Side-chain replacements in a minibinder against a winged helix-turn-helix regulator

The target is a winged helix-turn-helix transcriptional regulator from Bacillota.

Target sequence: MKKKYTHETAIFKALSDENRLEIIELLSNGEKCGCVLLEKLDIKQPTLSHHMKILCETGLVNRHKAGKWIHYSLSENAAVTIKRLARLFDVAVEKNVHNNMCKECDTE

Starting binder sequence: SAFAKIRTKMAAVFNKILAQSVKDRRELKRLATGITNGLTLMLRAQGSEKEAEAAKREIEALKEEALNQ

Computed backbone of the complex, before any changes:
Amino acid sequence: MKKKYTHETAIFKALSDENRLEIIELLSNGEKCGCVLLEKLDIKQPTLSHHMKILCETGLVNRHKAGKWIHYSLSENAAVTIKRLARLFDVAVEKNVHNNMCKECDTE
Amino acid sequence: SAFAKIRTKMAAVFNKILAQSVKDRRELKRLATGITNGLTLMLRAQGSEKEAEAAKREIEALKEEALNQ
Repeated sequence: MKKKYTHETAIFKALSDENRLEIIELLSNGEKCGCVLLEKLDIKQPTLSHHMKILCETGLVNRHKAGKWIHYSLSENAAVTIKRLARLFDVAVEKNVHNNMCKECDTE
Repeated sequence: SAFAKIRTKMAAVFNKILAQSVKDRRELKRLATGITNGLTLMLRAQGSEKEAEAAKREIEALKEEALNQ
């Protein structure tokens, strides 16, 4: 039996980290050099590399080399993915509420 | 708890990004409400009603801040 929303679950798990959420917020303001991210987060390079690998593997973050430095930006799919996650949350809540209403109204 | 803190920040960051990209005010409000309700439900499922209500209040305040940008 295939699990529904495997991709969305992976995205949710990748964003269930304080540093990765801060990275996403920083990148929402525009492309950033890795050096700026290190300073803002007060973390070391290996820790940043770990987080960026996870975020890039999800497709939420793009990277490119500009000179000798790596720059990061939100992908154009980040907002689409977050919008999809938001709709998924809304459907789950609505299903619980309407399920109770249907049982009261229609079941005898 | 650490789960409530992460969920609250997730909601704030999601709402900020949505406010930057979704221009239809009614759609934005629906999406932001969905995020708030869904994350609150997840915290309640973890058995912490008091933390869920506190997180909901904070998320709604941050949502209104993001919507007024």

All structures and outcomes described here are computed predictions that no experiment has verified.

The first mutant is K5R+K16D, in the binder's first helix. Lys5 lies against the target's Glu18, while Lys16 forms a salt bridge with its Glu25 and a hydrogen bond with its Asn29. The mutant scores far below the starting design, which remains the baseline. The model cannot place it reliably. Arginine keeps a positive charge, so the likelier culprit is aspartate, which would repel Glu25.

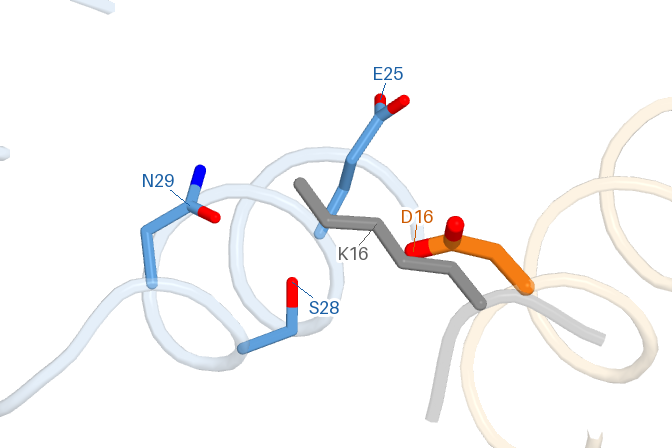
K16D beside the target's Glu25, Ser28 and Asn29, with the old side chain gray, the new one orange and target residues blue. Dashes in these pictures mark polar contacts in a single prediction; the description keeps to bonds found in a majority of the models.

M10I+F14L alters neighboring turns of the same helix. Met10 contacts the target's Phe12, Leu15 and Leu21, and Phe14 its Leu15, Ile82 and Leu85. This pair is predicted to bind worse. Ile10 misses Phe12 and Leu14 misses Leu85; the binder shifts, and its Lys9 trades salt bridges with the target's Glu22 and Glu25 for one with Glu18. The shift may matter as much as either side chain.

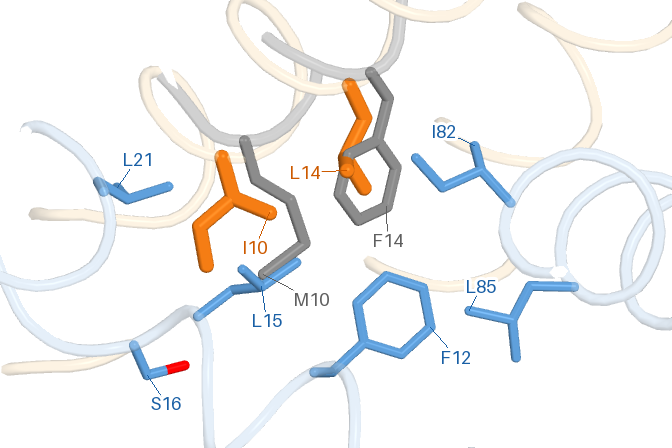
M10I+F14L among the target's Phe12, Leu15, Ser16, Leu21, Ile82 and Leu85.

In I6Y+I35D, the binder gives up Ile6, which touches the target's Ser16, and the second helix's Ile35, which touches its Ala86. The predicted effect is strongly negative, and no dependable binding arrangement emerges. Placing aspartate against a nonpolar surface could be costly, although the bulk of tyrosine may also contribute.

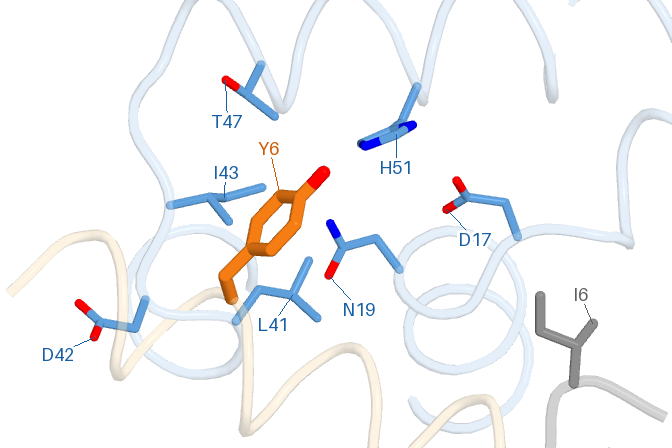
I6Y, laid onto the earlier design's pose, with the target's Asp17, Asn19, Leu41, Asp42, Ile43, Thr47 and His51.

L18F enlarges a first-helix leucine that rests against the target's Ile82 and Lys83. The replacement is predicted to be severely damaging, leaving the binder's position uncertain. Since both residues are hydrophobic, shape is the probable explanation: a rigid ring may not fit where leucine does.

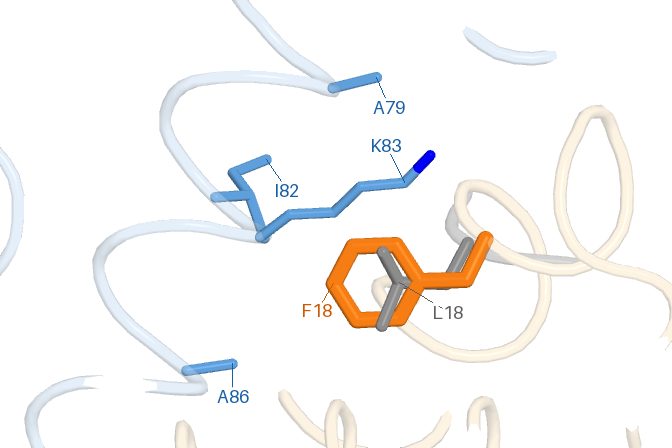
L18F with the target's Ala79, Ile82, Lys83 and Ala86.

I17F+M42L changes Ile17, which meets the target's Ala79 and Ile82, and the second helix's Met42, which meets its Phe12 and Phe89. The mutant is predicted to bind much worse, and its modelled complex is too uncertain to read. Crowding by the new ring is plausible, but this pairing cannot separate the replacements.

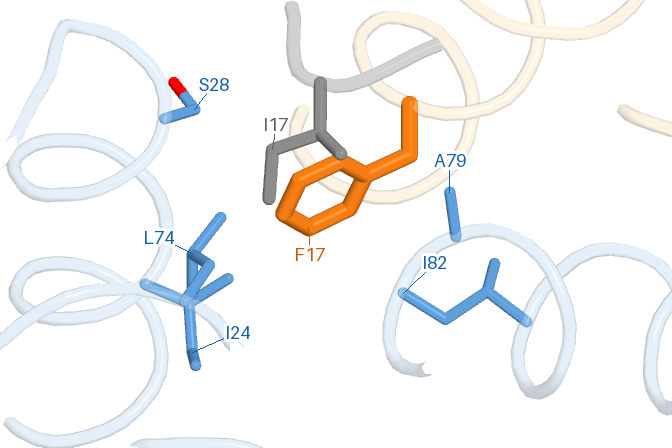
I17F with the target's Ile24, Ser28, Leu74, Ala79 and Ile82.

G34S adds a small side chain to the second helix, where glycine only grazes the target's Ala86, Phe89 and Asp90. It scores above the baseline and takes its place. Ser34 nestles against Ala86 and hydrogen-bonds to Asp90, and the binder's Leu41 gains the target's Val93. These gains apparently outweigh some lost contacts, including the salt bridge from the binder's Glu27 to the target's Arg87. Serine also generally suits a helix better than glycine.

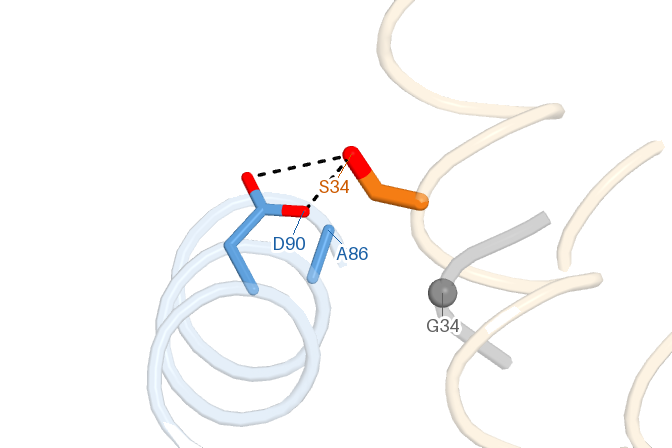
G34S beside the target's Ala86 and Asp90.

S48P+A54E affects a loop and the third helix of the binder, at positions with no lasting contact with the target. The predicted effect is strongly negative. Neither new residue reaches the target, yet the binder moves and its Ile35 loses the target's Phe89. The cause may be indirect, such as proline reshaping the loop.

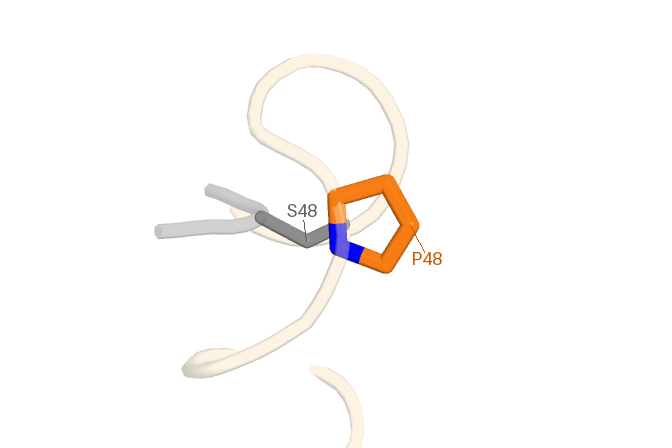
S48P, with the old binder laid onto the new pose and no target residue near enough to draw.

A19I replaces a first-helix alanine that lies clear of the target. It is predicted to be tolerated, scoring level with the baseline, and is not kept. Isoleucine makes no contact either, so its extra hydrophobic surface presumably goes unused.

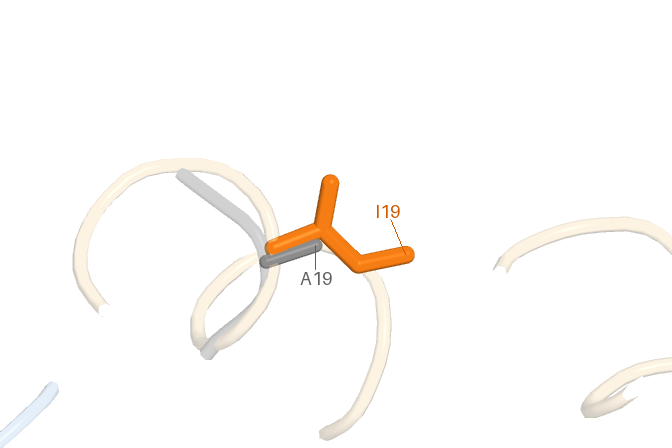
A19I, with no target residue near enough to draw.

The next mutant is K9R+M42L. Lys9 touches the target's Leu21 and forms salt bridges with its Glu22 and Glu25; Met42 now reaches its Phe12, Phe89, Met101 and Cys102. Predicted binding is essentially unchanged, and the baseline stays. Arg9 preserves both salt bridges, while Leu42 retains only Phe12. Either positive residue seems to serve at position 9, and the tolerance of M42L points to I17F as the trouble in the earlier pair.

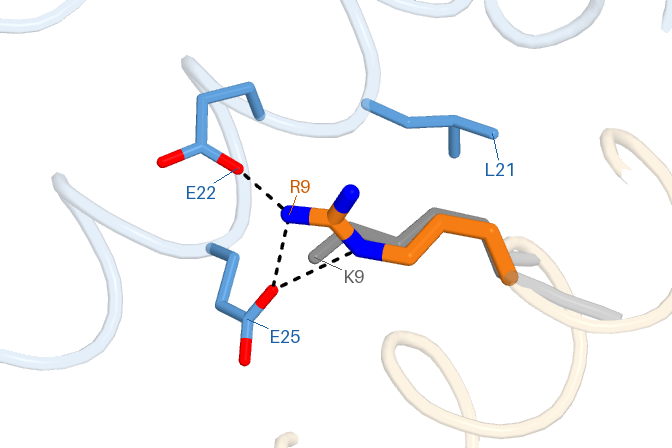
K9R with the target's Leu21, Glu22 and Glu25.

M10F puts a ring in place of the methionine that lies among the target's Phe12, Leu15, Ser16 and Leu21. The mutant scores far below the baseline, with no trustworthy placement on the target. Phenylalanine is probably too broad and stiff for a space that accepts an aliphatic chain.

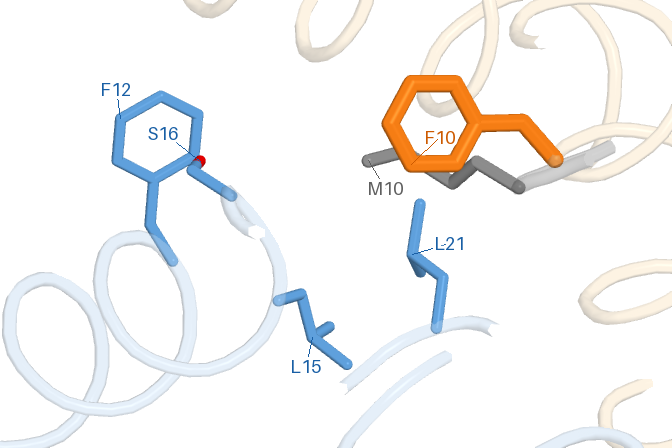
M10F among the target's Phe12, Leu15, Ser16 and Leu21.

M10F+S34R repeats that replacement and also removes the serine that touches the target's Ala86 and bonds to its Asp90. It too is predicted to bind much worse, and the complex is again unresolved. M10F alone suffices to explain this, so little is learned about arginine except that it offers no rescue.

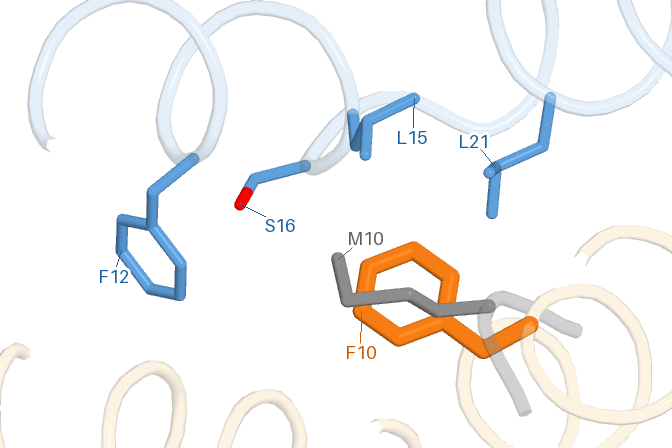
M10F, in the double mutant, with the target's Phe12, Leu15, Ser16 and Leu21.

R7P+T8I lies early in the first helix, where Arg7 has a salt bridge with the target's Asp106 and Thr8 has no persistent partner. The pair is predicted to be advantageous and becomes the baseline. Neither Pro7 nor Ile8 holds a contact with the target, and the binder's Met42 loses the target's Phe89. The contacts do not explain the gain, and neither replacement can be credited alone.

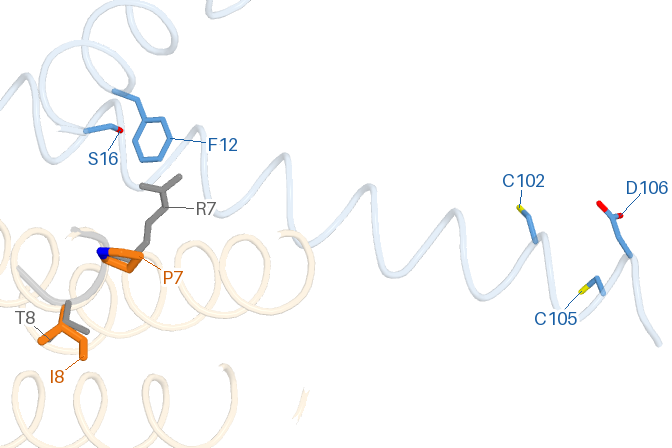
R7P+T8I with the target's Phe12, Ser16, Cys102, Cys105 and Asp106.

Q20K+S34G changes the first helix's Gln20, which hydrogen-bonds to the backbone of the target's Ser28, and returns Ser34, the partner of its Asp90, to glycine. The predicted effect is negative. Lys20 keeps the backbone bond and adds one to the target's Asn29, but the Asp90 bond disappears and the binder's Leu41 leaves the target's Ala92, Val93 and Asn96. Given the earlier result for G34S, losing serine is the likely cause.

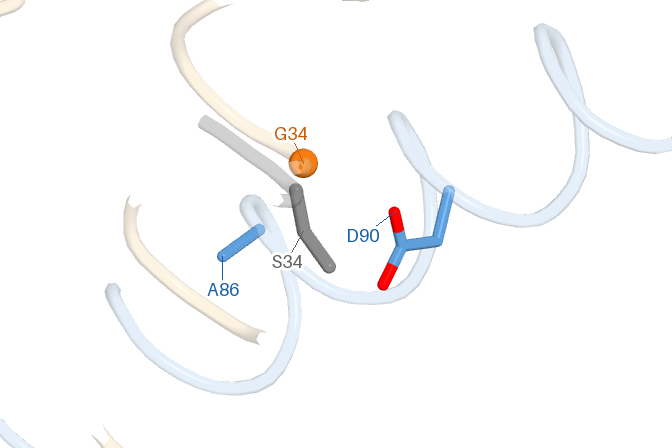
S34G beside the target's Ala86 and Asp90.

I6L+S34G combines the same reversion with a change to Ile6, still resting against the target's Ser16. This mutant scores below the baseline. Leu6 extends its reach to the target's Asp17 and Glu18, but the Asp90 bond is again absent and the binder's Leu41 loses the target's Ala92. Wider contact at position 6 apparently cannot make up for the serine.

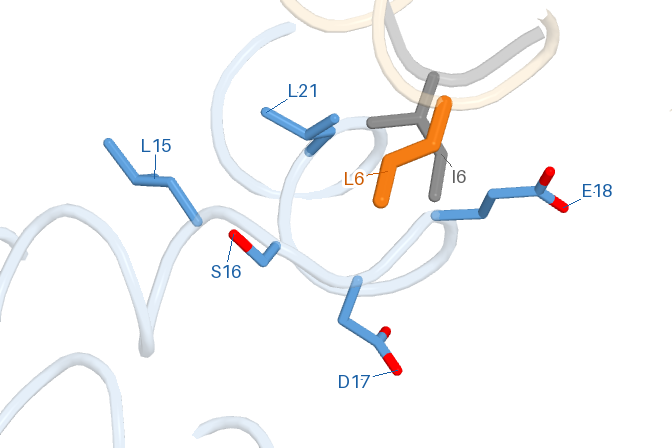
I6L with the target's Leu15, Ser16, Asp17, Glu18 and Leu21.

Q20L+G38M replaces Gln20, bonded to the target's Ser28 backbone, and the second helix's Gly38, which merely skims its Phe89 and Val93. Predicted binding is worse. Leucine cannot supply the side-chain hydrogen bond. Met38 reaches the target's Phe12 and Phe89, but the binder's Ile35 and Leu39 both lose Phe89, so methionine may simply displace useful neighbors. Either replacement could be responsible.

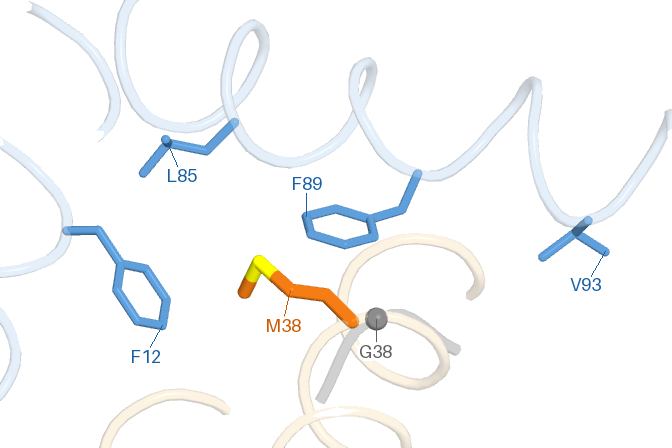
G38M with the target's Phe12, Leu85, Phe89 and Val93.

Q20N+V22W shortens the same glutamine and enlarges Val22, a loop residue in faint contact with the target's Lys83. The combination is predicted to be damaging. Asn20 retains the bond to the target's Ser28, and Trp22 spreads over its Ala79, Val80 and Lys83, while the binder's Lys9 fits less closely against the target's Glu22. These contacts give no clear reason for the decline.

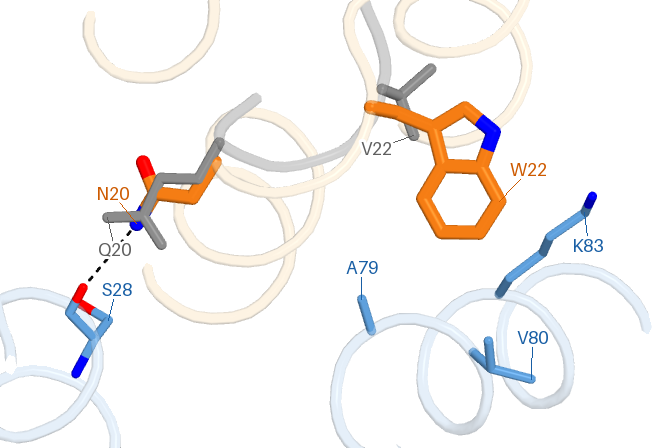
Q20N+V22W with the target's Ser28, Ala79, Val80 and Lys83.

V13K+K16T returns to the middle of the first helix. Val13 sits against the target's Ile24 and Glu25, and Lys16 hydrogen-bonds to its Asn29. The mutant scores far below the baseline and cannot be positioned with confidence. Lys13 may force a long, charged chain into a snug site, while threonine may be too short to reach Asn29.

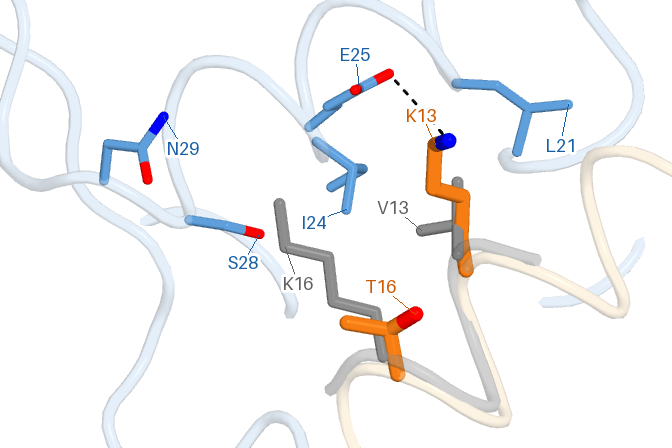
V13K+K16T with the target's Leu21, Ile24, Glu25, Ser28 and Asn29.

M10I+F14N revisits Met10, among the target's Phe12, Leu15, Ser16 and Leu21, and Phe14, against its Leu15, Ile82 and Leu85. The pair is predicted to be tolerated, with no real change, and is not adopted. Ile10 keeps Phe12 this time, while Asn14 touches only Ile82. New contacts from the binder's Val13 to the target's Leu21, and from its Ile17 to the target's Ile24, may compensate. The ring at position 14 thus seems dispensable on this baseline, which differs from the one used for M10I+F14L.

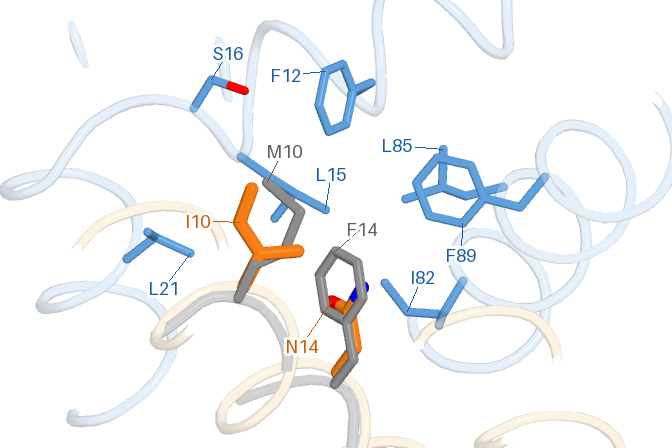
M10I+F14N with the target's Phe12, Leu15, Ser16, Leu21, Ile82, Leu85 and Phe89.

N15F+L31W changes the first helix's Asn15, which stays away from the target, and the second helix's Leu31, which touches the target's Lys83. The mutant is predicted to bind better and becomes the baseline. Trp31 covers the target's Lys83, Ala86 and Arg87, while the binder's Leu18 regains Lys83 and its Ile35 regains Ala86. A broad indole suits the long, partly nonpolar chains of lysine and arginine. Phe15 makes no lasting contact with the target, but an indirect contribution cannot be excluded.

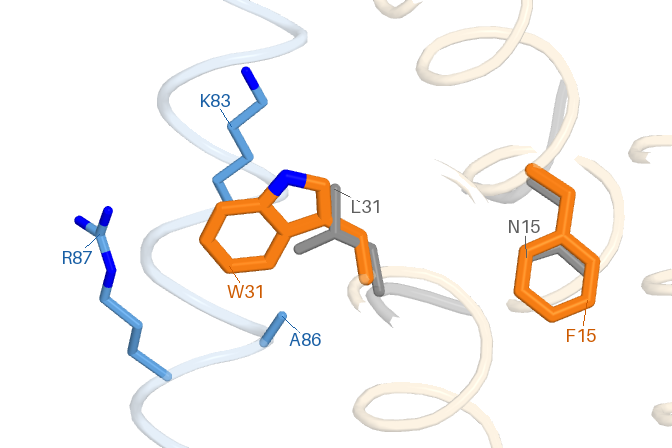
N15F+L31W with the target's Lys83, Ala86 and Arg87.

This last mutant is the best overall. It carries R7P+T8I+N15F+L31W+G34S and is predicted, with a confidently modelled interface, to bind far better than the starting design.

Final binder sequence: SAFAKIPIKMAAVFFKILAQSVKDRRELKRWATSITNGLTLMLRAQGSEKEAEAAKREIEALKEEALNQ

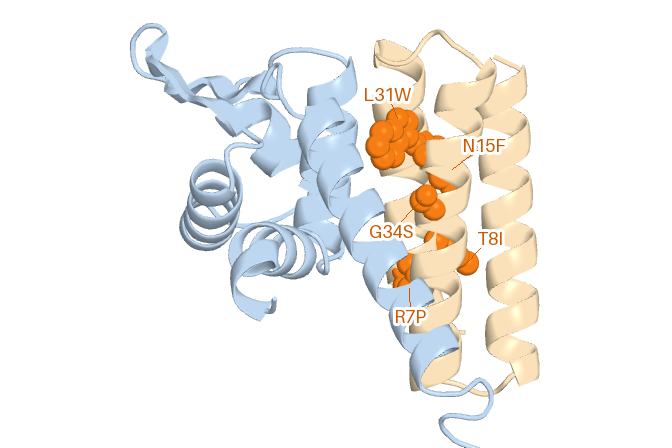
The whole final complex, with the target pale blue, the binder pale orange and side chains that differ from the start as orange spheres.

The predictions favor a first helix that presents aliphatic side chains at positions 10, 13, 17 and 18 to the target's hydrophobic surface around Leu15, Leu21, Ile24 and Ile82. Phenylalanine is best avoided at 10 and 18, and probably at 17, whereas the existing ring at 14 appears less essential. Along the polar edge, the favored arrangement has lysine or arginine at binder position 9 facing the target's Glu22 and Glu25, and hydrogen-bond donors at 16 and 20 facing its Ser28 and Asn29. Mutants with a charge at 13 or a short residue at 16 fare badly, though only paired replacements test this.

On the second helix, the best-supported preference is serine at 34, bonded to the target's Asp90. Tryptophan at 31 is a likely asset over the target's Lys83 and Arg87, and hydrophobic residues at 35, 39, 41 and 42 cover its Ala86, Phe89, Val93 and Phe12. An acid at 35, bulk at 38 and proline in the loop at 48 all warrant caution, although none is tested alone. Throughout, the predictions favor side chains that fit without dislodging their neighbors, and added contact alone does not ensure a gain.